A methionine sits on a loop of the target, next to an arginine and not far from a leucine and a phenylalanine. Its flexible, oily side chain is part of a small hydrophobic patch in a site otherwise rich in aspartates, arginines and glutamines. The target is a DUF3828 domain-containing protein from Lysobacter, and the design is a helical minibinder of 84 residues.

Target sequence: MKRTLALIAAYALAAPAHAACLGETPLAAAQAWFRQHYTFWNEPTTTLGDAFAPPLLRLLEREQACKVEGVCAIDADPWLDAQDGEARDPEYFVEAEDVVRLRYRFVLDERMPTQSRELRLRFSGADRCWRAADLVGPDGRSLLRTLTSYYDE

Starting binder: MKLRDLKDPEAKKDFRKMKAYLRRLAENEEFYEQAEGYEDIQEFFRERIRGDLEVLEELYEKHPEFFDDPKVWDLFQRMKERFL

All structures and effects on binding here are computed, so treat them as plausible estimates and not as measurements. Each mutant carries one or more edits to the binder and is compared with the baseline, the best design so far.

What does F45V do in the binder's second helix?

Result: Predicted binding is reduced. Phe45 rests against the target's Leu108, whereas the shorter valine makes no lasting contact. The binder's Phe31 also shifts from target Phe106 toward Met112, and its Gln34 loses a hydrogen bond to target Gln115. The ring may help seat the surrounding interface, and Phe45 stays.

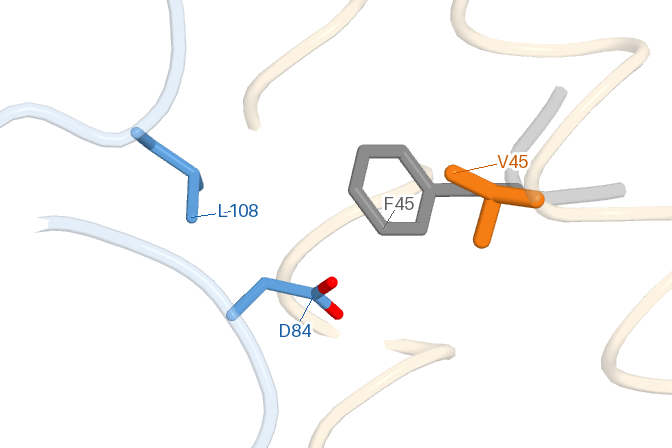
F45V near target Asp84 and Leu108, with the old side chain in gray, the new one in orange and target residues in blue. Here and below, any dashes link polar atoms that lie close in one sampled model; the text counts only contacts that most of the models share.

How does R24I, in the first helix, fare?

Result: The edit is predicted to be neutral and is not kept. Arg24 both lies against the target's Gln83 and hydrogen bonds to it. Isoleucine retains only the packing, which suggests that the arginine's hydrogen bond is dispensable.

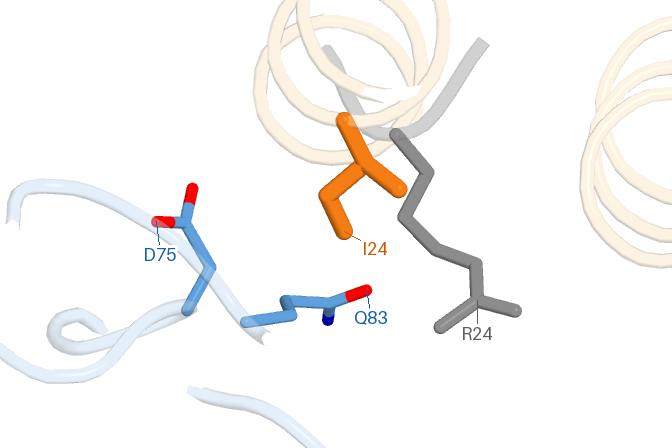
R24I beside target Asp75 and Gln83.

What if E27F puts an aromatic ring further along that helix?

Result: Predicted binding is essentially unchanged. Glu27 touches the target's Ala82 and hydrogen bonds to the backbone of Gln83, but sits near the like charge of Asp84. Phenylalanine spreads across target Ala76, Asp81, Ala82 and Gln83. Broader packing and relief from repulsion may just offset the lost bond.

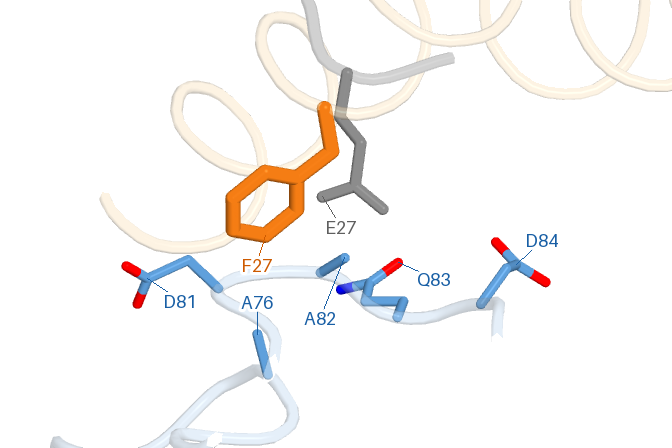
E27F among target Ala76, Asp81, Ala82, Gln83 and Asp84.

What happens when I41T makes a second-helix position polar?

Result: The mutant ranks level with the baseline. Ile41 nestles against Asp109, Arg111 and Met112 in the target's loop. Threonine instead hydrogen bonds to Asp109 and Arg111, while the binder's Arg16 gains a salt bridge to target Glu153. This partly charged pocket seems to accept either chemistry.

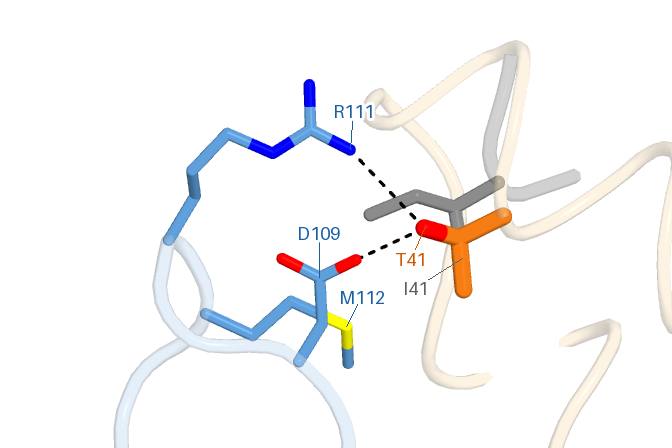
I41T with target Asp109, Arg111 and Met112.

How does leucine do at position 24, in R24L?

Result: The calculation has no real preference. Like isoleucine, leucine stays against the target's Gln83 and gives up the hydrogen bond. The binder's Arg48 picks up a bond to that same glutamine, which may compensate.

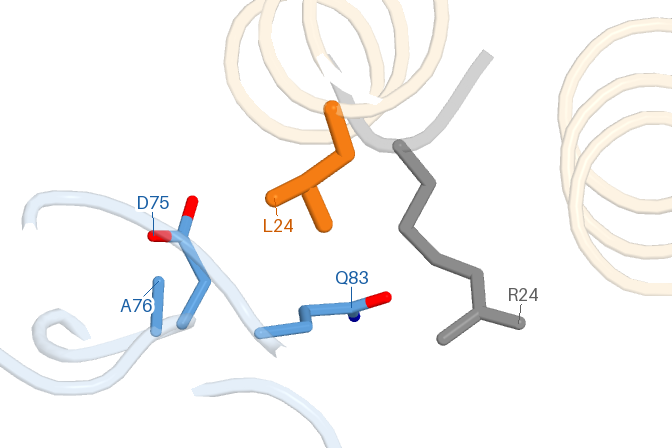
R24L near target Asp75, Ala76 and Gln83.

What comes of E27H?

Result: It is expected neither to help nor to hurt. Histidine trades the glutamate's contacts at target Ala82 and Gln83 for packing against Asp81, with hydrogen bonds to the Asp81 backbone and to Asp139. The new partners appear to be worth about as much as the old, and the starting design remains the baseline.

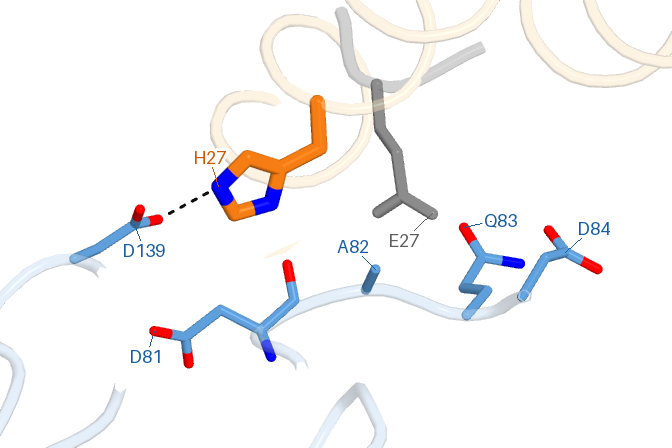
E27H among target Asp81, Ala82, Gln83, Asp84 and Asp139.

What is the effect of A35L, late in the first helix?

Result: The edit is strongly disfavored by the calculation. The methyl group of Ala35 sits directly against the target's Met112, and with leucine there is no reliable bound arrangement to inspect. A reasonable inference is that the methionine leaves too little room for a larger side chain.

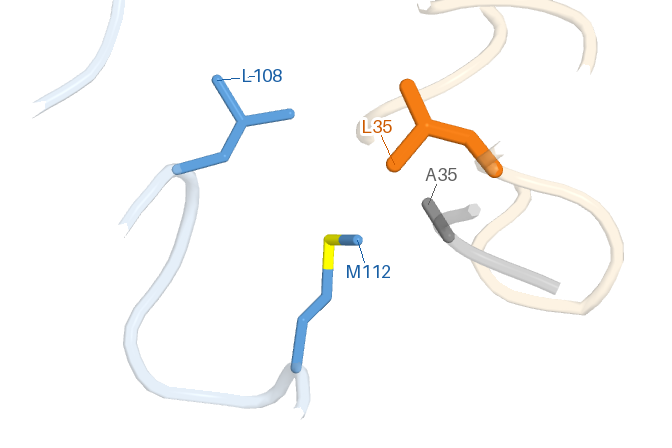
A35L beside target Leu108 and Met112.

How does histidine do at position 24, in R24H?

Result: Predicted binding is improved, and R24H enters the baseline. His24 preserves both the packing and the hydrogen bond with the target's Gln83, and adds a hydrogen bond to the backbone of target Asp75. A compact polar ring seems to suit this spot better than a long, flexible arginine or the purely oily isoleucine and leucine.

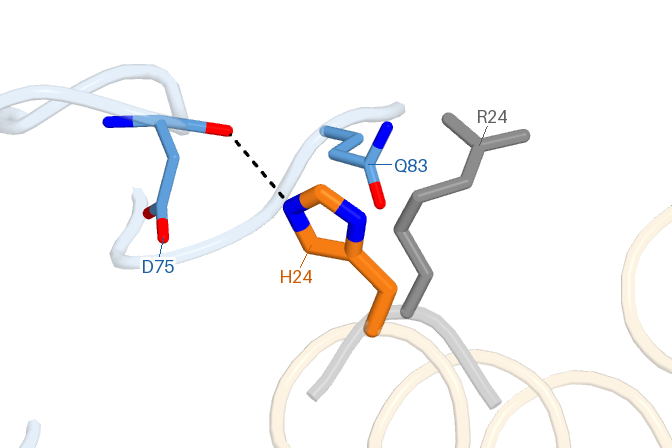
R24H with target Asp75 and Gln83.

What do K19M, F45Y and K71E do together?

Result: The combination is predicted to be neutral and is set aside. Binder positions 19, in the first helix, and 71, in the fourth, have no persistent target contact before or after. In this baseline Phe45 touches the target's Asp84 as well as Leu108. Tyrosine keeps the leucine contact and hydrogen bonds to the aspartate.

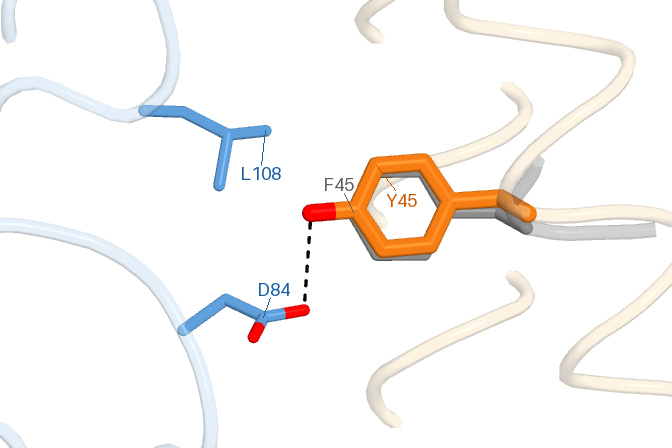
F45Y from the combined mutant, near target Asp84 and Leu108.

And what does F45Y do alone?

Result: Predicted binding is again about the same. Tyr45 lies against target Asp84 and Leu108, as phenylalanine does, and adds a hydrogen bond to Asp84. That bond may only repay the cost of stripping water from the polar groups. Beside the valine result, this suggests that the ring is what matters.

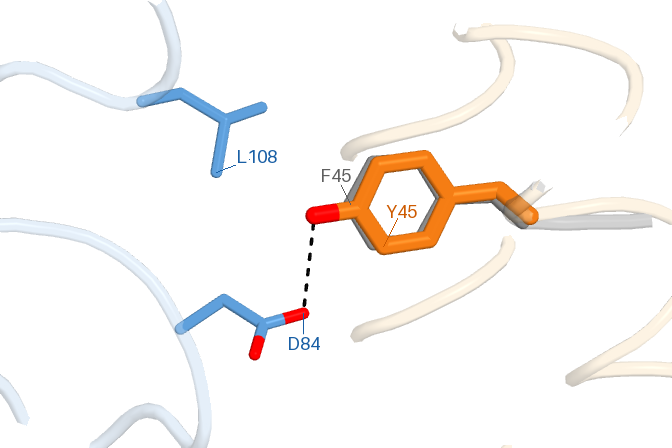
F45Y alone, with target Asp84 and Leu108.

What follows from D40F, early in the second helix?

Result: The mutant ranks lower, so Asp40 stays. The aspartate forms a salt bridge with the target's Arg111, which phenylalanine only grazes. The binder's Tyr38 also loses its packing and backbone hydrogen bond with Arg111 and picks up target Pro113. The charge pair probably helps hold that loop in register.

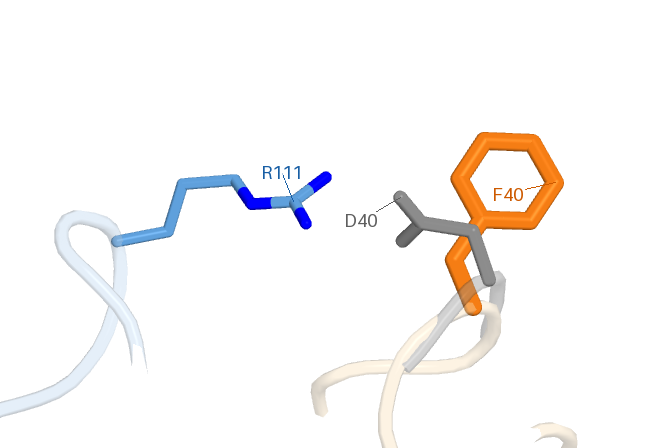
D40F opposite target Arg111.

How do L22M, E27N and Q34W, all in the first helix, fare as a set?

Result: They are predicted to be beneficial, and all three join the baseline. Met22, like the leucine before it, has no regular target contact. Asn27 still touches target Ala82, shedding both the backbone bond to Gln83 and the repulsion from Asp84. Where Gln34 hydrogen bonds to target Gln115, tryptophan covers Phe106, Leu108, Met112, Thr114 and Gln115.

Elsewhere, the binder's Glu30 gains a salt bridge to target Arg117, and its Arg48 a hydrogen bond to target Gln83. Burying the hydrophobic patch under tryptophan is an appealing explanation, but the edits arrive together and none can take sole credit.

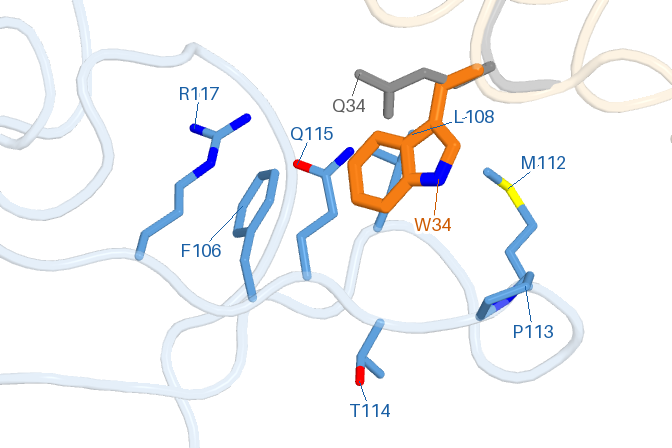
Q34W with target Phe106, Leu108, Met112, Pro113, Thr114, Gln115 and Arg117.

What about combining A20Y, W34I and F45D?

Result: Predicted binding is sharply reduced. In the first helix, Tyr20 leaves the alanine's partner, target Asp75, for Val71 and Gln83. Ile34 reaches only target Met112 and Gln115. Asp45 loses the contacts with target Leu108 and Asp84, whose charge would tend to repel it. The binder's Arg16, His24 and Tyr38 all lose hydrogen bonds to the target backbone as well, and this mutant alone cannot apportion the blame.

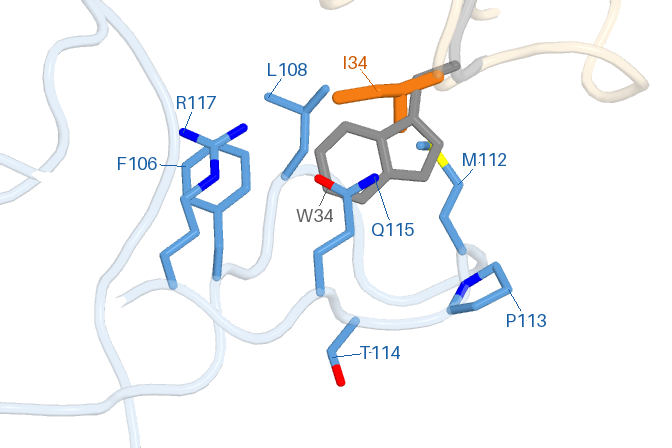
W34I with target Phe106, Leu108, Met112, Pro113, Thr114, Gln115 and Arg117.

What does A20Y do by itself?

Result: It is predicted to be deleterious, though less so than the triple edit. Tyrosine again swaps target Asp75 for Val71 and Gln83. The binder's His24 loses its bond to the Asp75 backbone, and its Phe45 parts from target Asp84. New contacts, such as binder Leu3 against target Tyr150, do not make up the difference. The bulky ring seems to nudge the helix out of position.

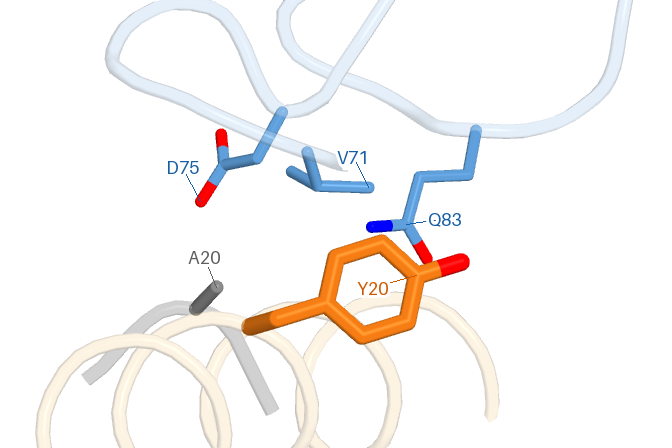
A20Y near target Val71, Asp75 and Gln83.

Where do R4Y, A35I and D40G leave the design?

Result: The mutant ranks far lower. Tyr4, in a binder loop, merely brushes target Glu153, where arginine had no stable contact. Ile35 still meets target Met112, but Gly40 gives up the salt bridge to Arg111, and the binder's Tyr38 loses its bond to that arginine's backbone. Earlier mutants make both 35 and 40 suspects, and glycine can also loosen a helix, but these effects are not separated here.

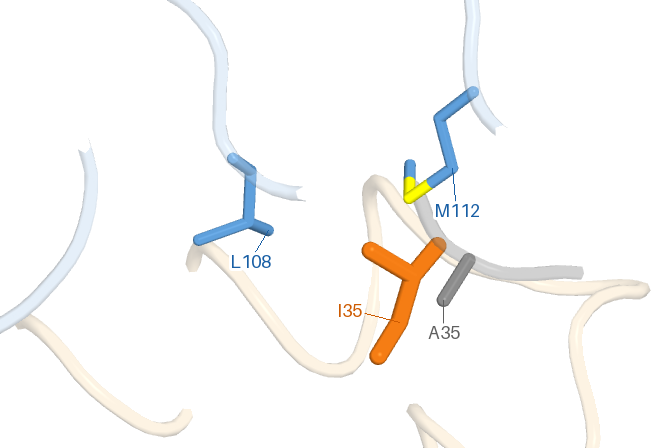
A35I beside target Leu108 and Met112.

What does R16F do, toward the start of the first helix?

Result: The edit is favored by the calculation and is carried forward. Arg16 lies against the target's Tyr150 and hydrogen bonds to its backbone. Phenylalanine gives up the bond but rests on both Ser149 and Tyr150, plausibly a better match for an aromatic neighbor. The binder's Lys12 gains a salt bridge to target Asp152, and its Arg23 settles against target Arg141. His24 loses its bond to the target's Asp75 backbone, so that bond appears not to be essential.

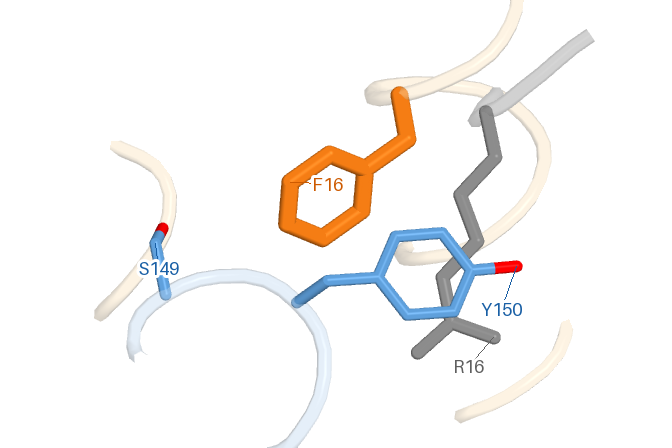
R16F against target Ser149 and Tyr150.

How do W34H, I41F and R48N play out together?

Result: They are expected to hurt considerably. His34 keeps target Met112 and Gln115 and bonds to the backbone of Pro113, but no longer covers Phe106, Leu108 or Thr114. Phe41 has the same partners as isoleucine. Asn48, in the second helix, scarcely reaches target Asp84, with which arginine forms a salt bridge. The binder's Ala35 also comes away from target Met112. Lost packing, crowding at 41 and the broken charge pair could each contribute.

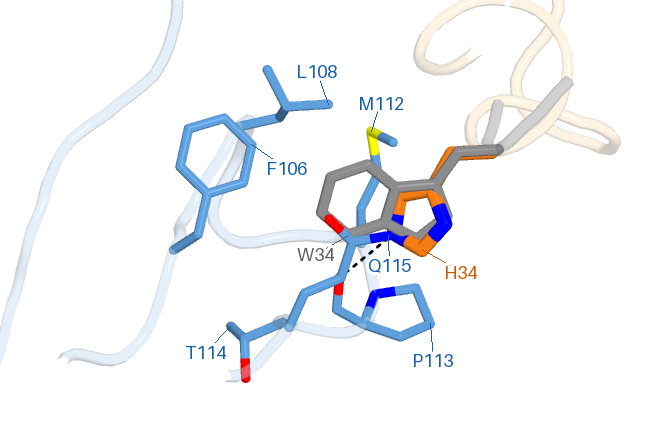
W34H with target Phe106, Leu108, Met112, Pro113, Thr114 and Gln115.

What does W34R do as a single edit?

Result: Predicted binding is about unchanged, and the baseline keeps Trp34. Arginine lies along the target's Gln115 and hydrogen bonds to it, but leaves the hydrophobic patch and approaches the like charge of Arg117. The binder's Glu30 also loses its salt bridge to Arg117. The contacts do not explain why this costs so little, which is a reason not to credit the earlier gain to tryptophan alone.

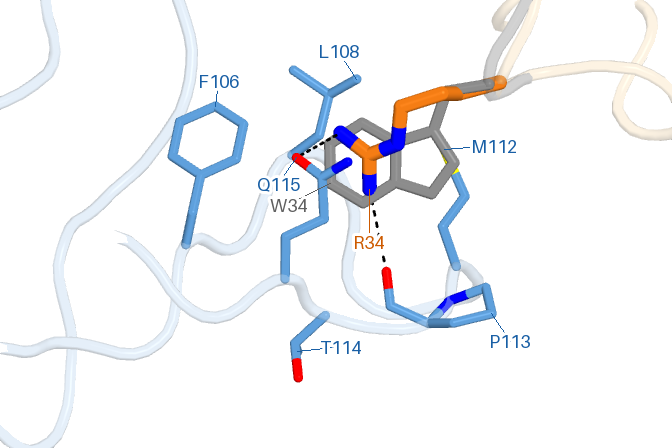
W34R with target Phe106, Leu108, Met112, Pro113, Thr114 and Gln115.

The best design overall is the one reached with R16F, which also carries L22M, R24H, E27N and Q34W. It ranks far higher than the start, and its interface is predicted with confidence.

Final binder: MKLRDLKDPEAKKDFFKMKAYMRHLANNEEFYEWAEGYEDIQEFFRERIRGDLEVLEELYEKHPEFFDDPKVWDLFQRMKERFL

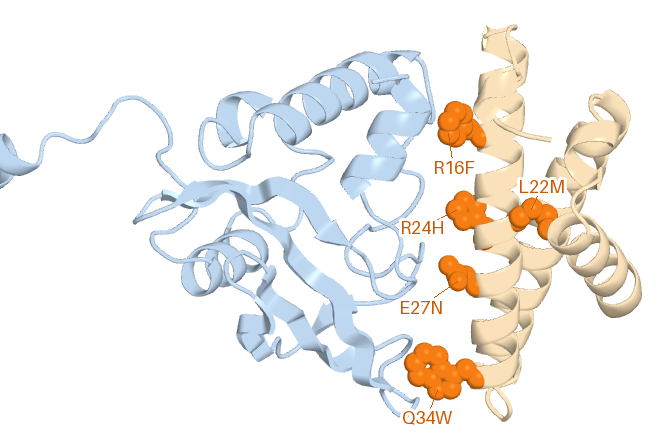
The final complex, with the target in pale blue, the binder in pale orange and side chains that differ from the start as orange spheres.

For this target, the predictions favor a binder that covers the patch at Phe106, Leu108 and Met112 and pairs with the charges around it. The binder's Phe31, Trp34, Ala35, Tyr38, Ile41 and Phe45 provide the cover. Position 45 does best with an aromatic ring, either phenylalanine or tyrosine, while 34 also accepts arginine and 41 accepts threonine. Beyond the patch, the calculation prefers phenylalanine at 16 against target Tyr150, and histidine at 24 beside target Asp75 and Gln83. Binder position 27 tolerates quite different side chains.

Among the charges, the clearest case is for an acidic residue at binder position 40, facing target Arg111. The modelled interface also pairs the binder's Lys12, Arg23 and Arg48 with target Asp152, Asp75 and Asp84, respectively, though no single edit tests those positions. The pair between binder Glu30 and target Arg117 appears expendable.

The predictions argue against removing the acid at 40, shrinking the ring at 45 or putting bulky side chains in place of the binder's Ala20 and Ala35. Those alanines face target Asp75 and Met112, where a small side chain seems to let the first helix sit close.